Q: The target is the transcriptional activator HlyU from Hyphomicrobiales: MSFLKSLFGRKEAKPAGPAGPLKSIEYKGFTIHATPFPEGGQQQLSGVIEKEIDGEMKSHRFIRADRFPGAEEAADFAIAKARQLIDEQGERLFK

The starting minibinder is: DFPSGLPKSTVKRMIRMKKATIAELRAKYAASGGAGFSPLDRQFLVDDIRDLAAYEAELEKLEQ

Predicted starting complex, target first:
């Protein structure tokens, strides 16, 4: 069973280059990138919300004080936060 | 891992974490009398209070 994580790491044909977001999803026409980062031995809640509007990529970065022992949990919470922001503000996120 | 709506258990965890974070920020303020409470700390506290209210409203909606 843990063998599946090794296969994902190996089988994902990720382009060589800088590390991308930990997770990315589509939500209501927006792209959400979970981008937690190391802080004080934990992972700080952070993410980016993007949408292409009139041929231009718009983005909104958010960071919160919340920290988690692991990056996977931090990423899940970042996505949940991003979905709430999109529901509340929609394209107004990009002012 | 990414349902359309937020699962109730996730919302409850977000509320618990926000309450703990807010408590830490308030304790930091109290310990310094405000002198050690940076502009970033103030921004975090304002954001966290707003986030908590939004999550509590979401939980209420999910429960009825």
């Amino acid at each position: 069973m843990s063998f599946l994580k090794s296969l994902f790491g190996r089988k994902e044909a990720k382009p060589a280059g800088p590390a991308g977001p930990l997770k990315s999803i589509e939500y209501k026409g927006f792209t959400i990138h979970a981008t937690p980062f190391p802080e004080g031995g934990q992972q700080q809640l952070s993410g980016v919300i993007e949408k292409e509007i009139d041929g231009e990529m718009k983005s909104h970065r958010f960071i919160r004080a919340d920290r988690f022992p692991g990056a996977e949990e931090a990423a899940d919470f970042a996505i949940a936060k991003a979905r709430q922001l999109i529901d509340e503000q929609g394209e107004r996120l990009f002012k | 891992d990414f349902p359309s709506g937020l699962p109730k258990s996730t919302v409850k965890r977000m509320i618990r974490m926000k309450k703990a974070t807010i408590a830490e920020l308030r304790a930091k303020y109290a310990a310094s009398g405000g002198a050690g409470f940076s502009p970033l700390d103030r921004q975090f506290l304002v954001d966290d209070i707003r986030d908590l209210a939004a999550y509590e409203a979401e939980l209420e909606k999910l429960e009825q």

A: All structures and binding changes here are computed predictions, and none has been confirmed by measurement.

Q: Explain how R13T changes predicted binding to the target.

A: It erodes it. The mutation swaps a long, positive side chain in the binder's first helix for a short, neutral one. Neither design has a reliable pose, so contacts cannot explain the drop. The starting design remains the incumbent.

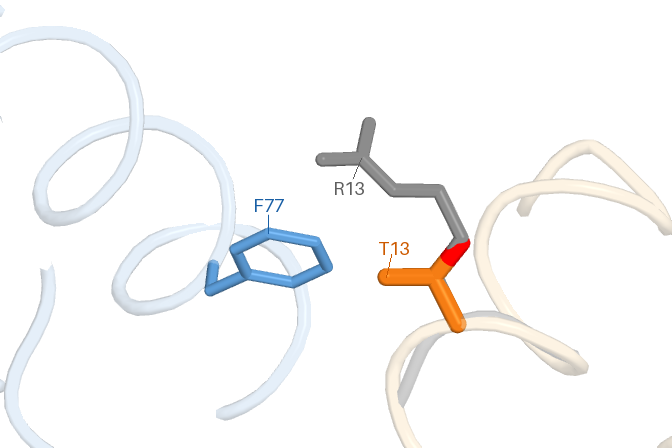
R13T near the target's Phe77, with the old side chain in gray, the new one in orange and target residues in blue. Only one of the repeated predictions is pictured each time, with dashes for its possible hydrogen bonds; the text counts only contacts that most of the models share.

Q: Would D48A help or hurt the interaction?

A: Help, by prediction, so this variant becomes the incumbent. The binder now has a credible pose, though Ala48, in its second helix, makes no lasting contact with the target. The benefit may be indirect, since alanine favors a helix more than aspartate does and removes a negative charge.

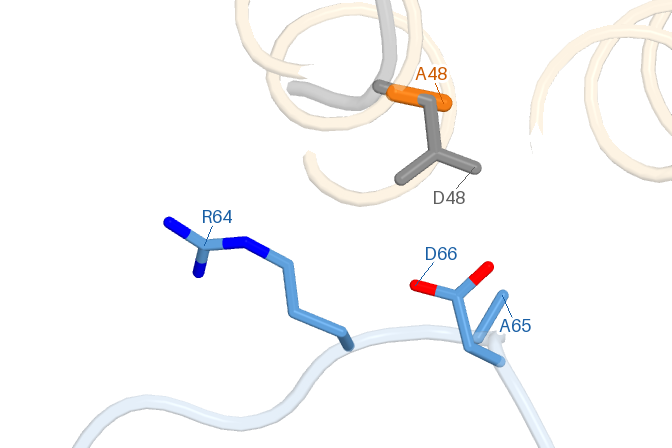
D48A with the target's Arg64, Ala65 and Asp66.

Q: If the binder also carried F44L, would its binding get stronger?

A: No, it is predicted to weaken. Phe44, in the second helix, rests against the target's Ile63, Arg64 and Ala65. Leucine reaches the same residues, but probably covers them less fully than the broad ring does. Phe44 stays.

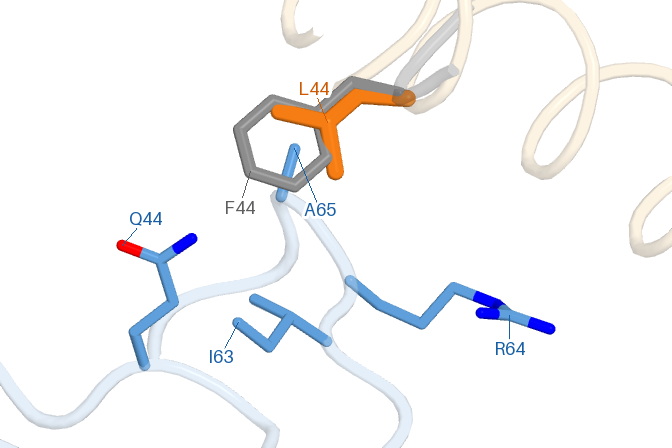
F44L with the target's Gln44, Ile63, Arg64 and Ala65.

Q: How does F2Y change binding?

A: It leaves predicted binding about as is, and the incumbent stands. Phe2, in the binder's opening loop, lies against the target's Asp76, Ile79, Ala80 and Arg83. Tyrosine sits against the target's Ile25 and Arg83 instead, with a backbone hydrogen bond to Arg83. The new contacts seem to be an even trade for the old.

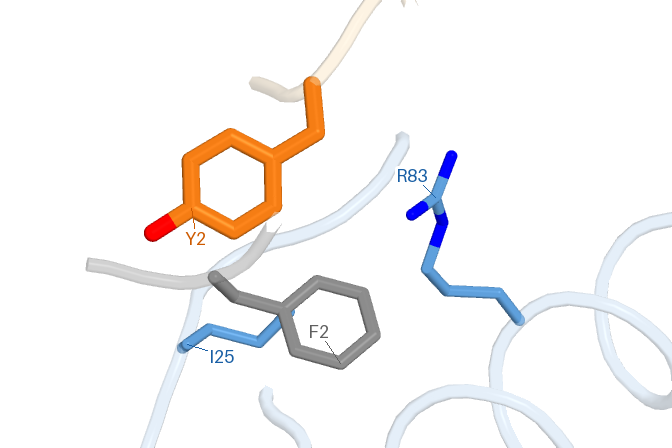
F2Y with the target's Ile25 and Arg83.

Q: Would F44D help or hurt?

A: Hurt, and by a large predicted margin. The ring's contacts with the target's Ile63, Arg64 and Ala65 give way to a short, charged side chain, and no dependable pose remains. Together with the leucine result, this suggests the patch needs a large nonpolar surface. The mutation is dropped.

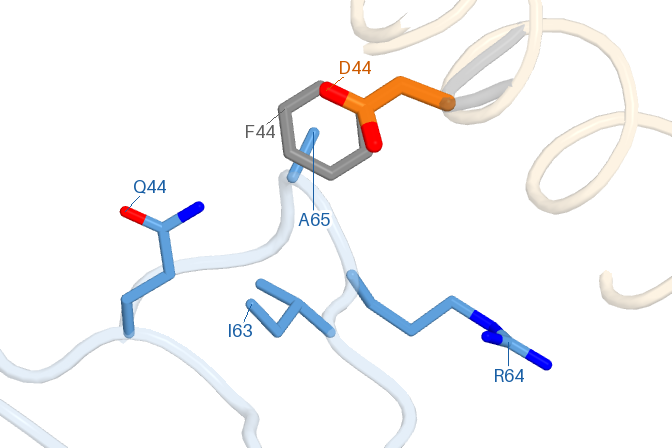
F44D with the target's Gln44, Ile63, Arg64 and Ala65.

Q: With S4R, would binding get stronger?

A: No, the model has it weakening, so Ser4 stays. Either side chain at this loop position only grazes the target's Arg83. Repulsion between the arginines is possible, but such faint contact settles little.

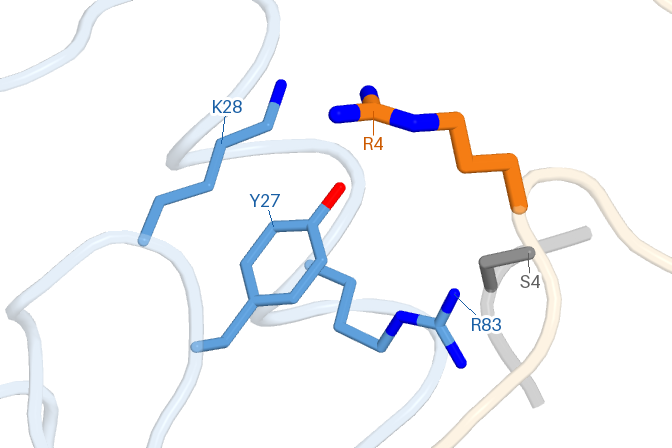
S4R with the target's Tyr27, Lys28 and Arg83.

Q: Briefly, what does Q43E do to binding?

A: It boosts predicted binding greatly. Gln43, in the second helix, has no stable partner, whereas the similarly sized but negative glutamate forms a salt bridge with the target's Arg64.

The pose also shifts. The binder's Phe2 gains contact with the target's Phe77, its Met17 settles against Asp66, and its Asp47 pairs with Lys81. The binder's Lys18 escapes a like-charge encounter with Arg64, although its packing against the target's Asp66 is lost, as is the hydrogen bond from the binder's Thr21 to that residue. The gain probably reflects this whole rearrangement. The new incumbent carries Q43E+D48A.

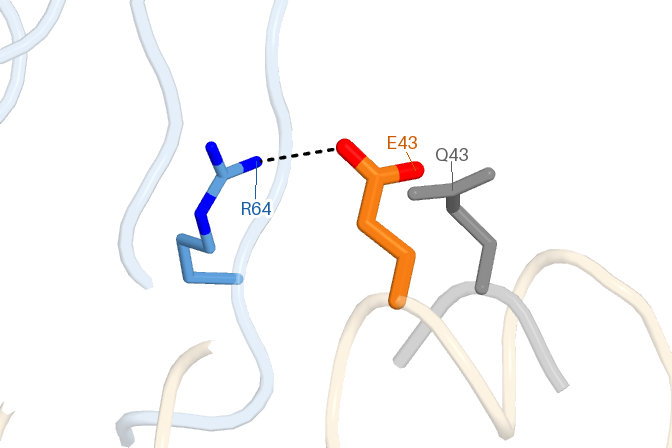
Q43E with the target's Arg64.

Q: Would M14N help or hurt the interaction?

A: Hurt, the prediction says, so it is not kept. Met14, in the first helix, nestles against the target's Phe68 and Phe77. Asparagine leaves those rings, touching the target's Asp66 and hydrogen bonding to the backbone of Arg67.

In the shifted pose, the binder's Pro3 meets the target's Asp76, Phe77 and Ala80, while its Phe2 leaves Ala80. Salt bridges from the binder's Asp1 to Arg83 and from its Arg13 to Glu73 disappear. The new contacts apparently repay only part of the loss.

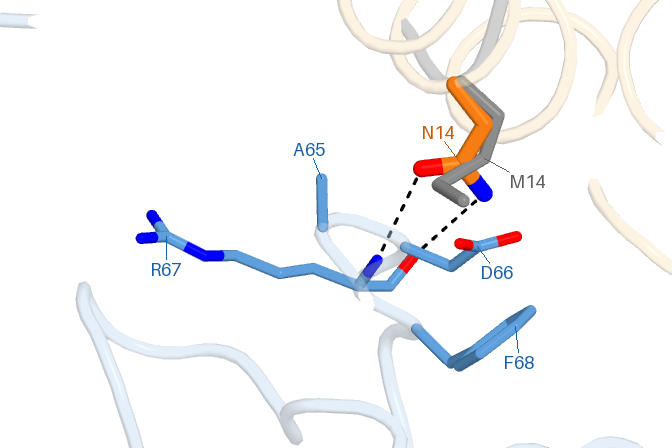
M14N with the target's Ala65, Asp66, Arg67 and Phe68.

Q: If the binder carried D47S, would it bind more tightly?

A: No, it is expected to bind far more weakly. Asp47, in the second helix, forms salt bridges with the target's Arg64 and Lys81. Serine still touches Arg64 but has no charge to offer.

The binder shifts, bringing its Thr10 to the target's Phe77 and its Asp51 to Arg64. However, its Glu43 parts from Arg64, its Arg50 from Glu88 and its Met17 from Asp66. Asp47 seems to organize the surrounding interface, and it stays.

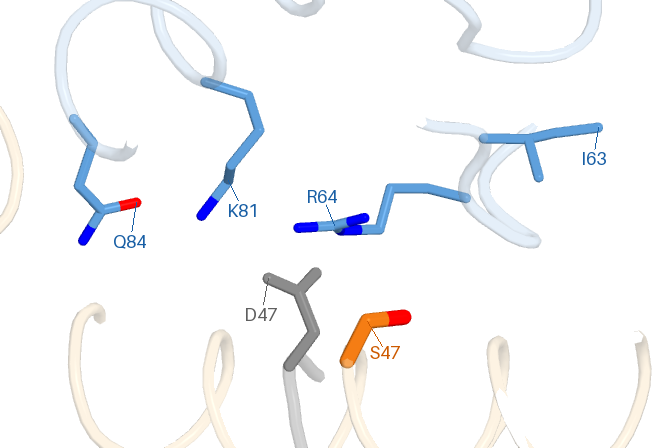
D47S with the target's Ile63, Arg64, Lys81 and Gln84.

Q: How does D47N change binding?

A: It erodes predicted binding severely and is rejected. Asparagine has nearly aspartate's shape but cannot form salt bridges with the target's Arg64 and Lys81, and the pose becomes uncertain. As with serine, the missing negative charge is the likely cause.

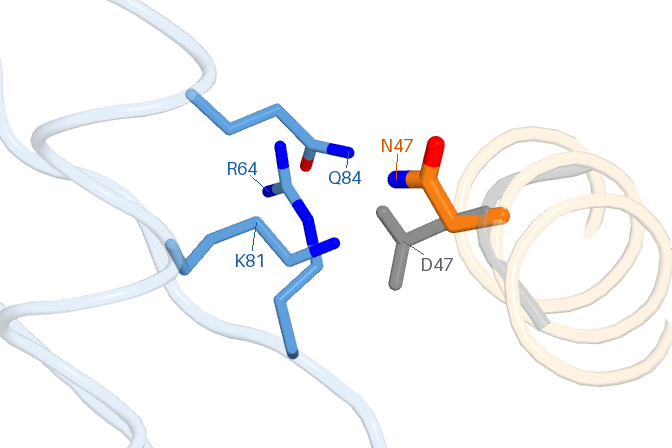
D47N with the target's Arg64, Lys81 and Gln84.

Q: Would R50N help or hurt?

A: It is predicted to hurt. Arg50 reaches from the second helix to form a salt bridge with the target's Glu88. Asparagine, shorter and neutral, finds no regular partner, which plausibly accounts for the decline. The incumbent keeps Arg50.

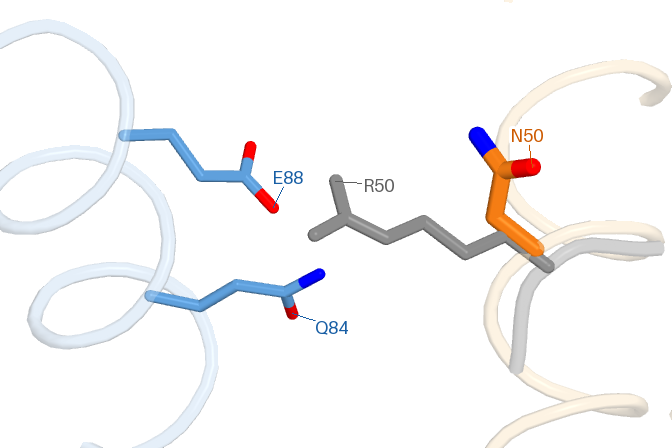
R50N with the target's Gln84 and Glu88.

Q: Would M14L make binding stronger?

A: No, modelled binding falls sharply, so Met14 stays. Leucine holds on to the target's Phe77 but misses Phe68. The binder's Asp1 also loses its salt bridge to Arg83, and its Met17 loses contact with Asp66. Being nonpolar is apparently not enough, and the shorter, branched shape may be the problem.

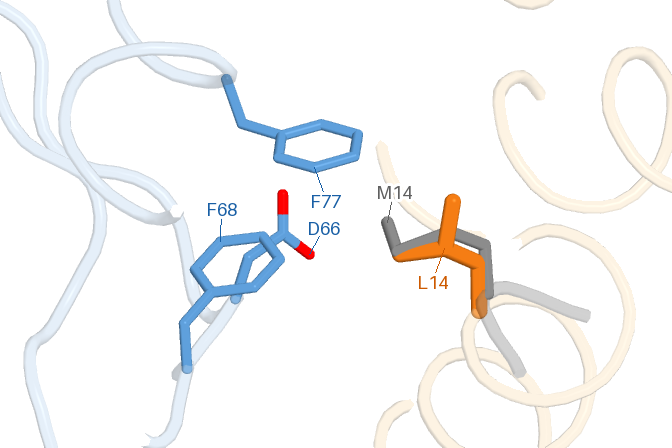
M14L with the target's Asp66, Phe68 and Phe77.

Q: What does R13L do to binding?

A: It greatly erodes predicted binding and is discarded. In the incumbent, Arg13 forms a salt bridge with the target's Glu73. Leucine cannot, and the variant has no trustworthy pose. Threonine also does worse here in the starting design, which fits a need for a long, positive side chain.

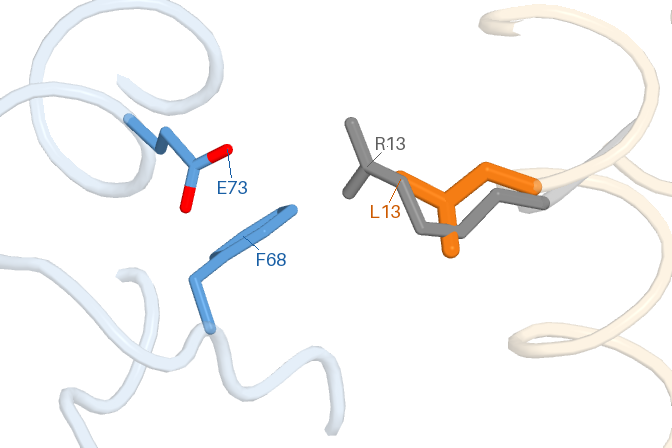
R13L with the target's Phe68 and Glu73.

Q: Would F2I help or hurt the interaction?

A: Hurt, as computed, so Phe2 is retained. Its ring now lies on the target's Phe77 and Ala80, while isoleucine makes no persistent contact. The binder's Pro3 takes over those partners, but its Asp1 loses the salt bridge to Arg83. Since tyrosine is tolerated in the earlier incumbent, an aromatic ring may be what matters.

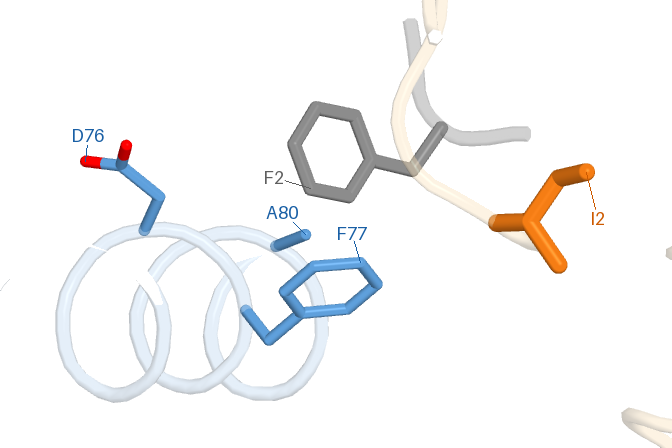
F2I with the target's Asp76, Phe77 and Ala80.

Q: If the binder carried M14F, would its binding get stronger?

A: No, it is predicted to become much weaker, leaving the incumbent in place. Where methionine fits against the target's Phe68 and Phe77, phenylalanine yields no convincing pose. Taken with asparagine and leucine, this suggests the site suits a long, slender, flexible side chain.

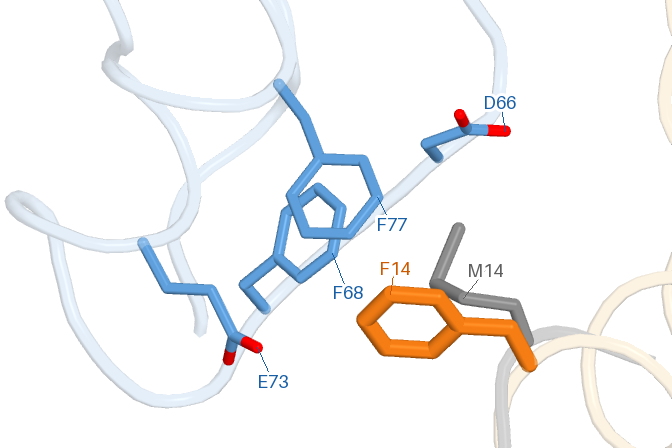
M14F with the target's Asp66, Phe68, Glu73 and Phe77.

Q: How does D51Q change binding?

A: It erodes predicted binding heavily and is not adopted. Asp51, in the second helix, sits close to the target's like-charged Asp66 but also forms a salt bridge with Lys81. Glutamine removes the charge behind both effects, and the pose is no longer well defined. The attraction seems to outweigh the repulsion.

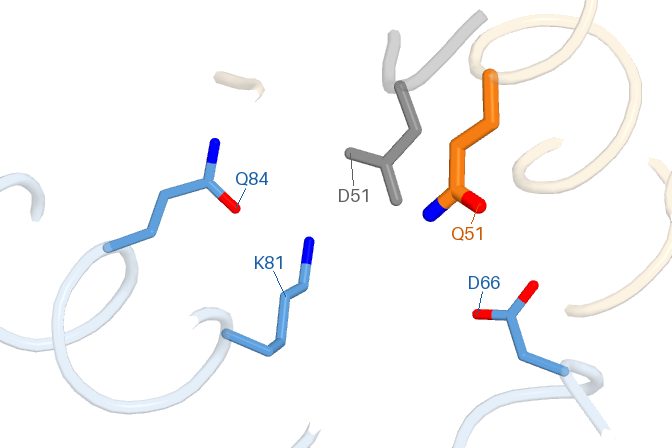
D51Q with the target's Asp66, Lys81 and Gln84.

Q: Which design is best overall?

A: Q43E+D48A, which is predicted to bind far better than the start and has a confidently modelled interface. Its sequence is: DFPSGLPKSTVKRMIRMKKATIAELRAKYAASGGAGFSPLDREFLVDAIRDLAAYEAELEKLEQ

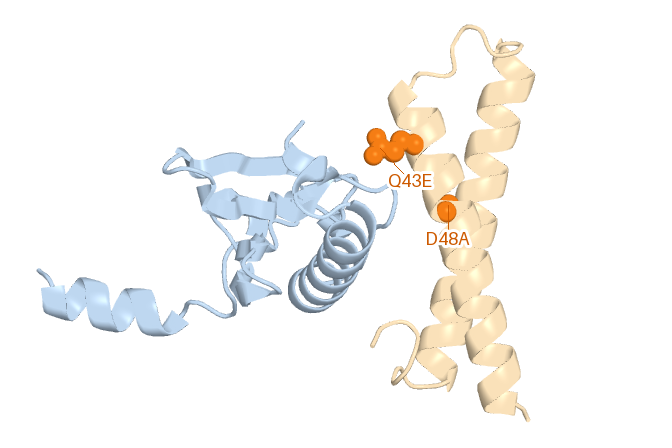
The final complex, with the target in pale blue, the binder in pale orange and side chains that differ from the start as orange spheres.

Q: What does this target want from a binder?

A: The predictions favor nonpolar anchors of the right shape, supported by matched charges. The binder's Phe44 covers the target's Ile63, Arg64 and Ala65, its Met14 spans Phe68 and Phe77, and its Phe2 rests on Phe77 and Ala80.

They favor acidic side chains at binder positions 43, 47 and 51, facing the target's Arg64 and Lys81, and arginines at 13 and 50, reaching Glu73 and Glu88. Alanine beats aspartate at 48, despite having no stable contact. The binder's Asp1, Leu6, Met17 and Lys18 also touch the target, but no variant tests them directly.

The predictions argue against neutralizing those tested charges, trading the rings at 2 or 44 for smaller side chains, or putting arginine at 4. They also warn against replacing Met14, even with leucine or phenylalanine.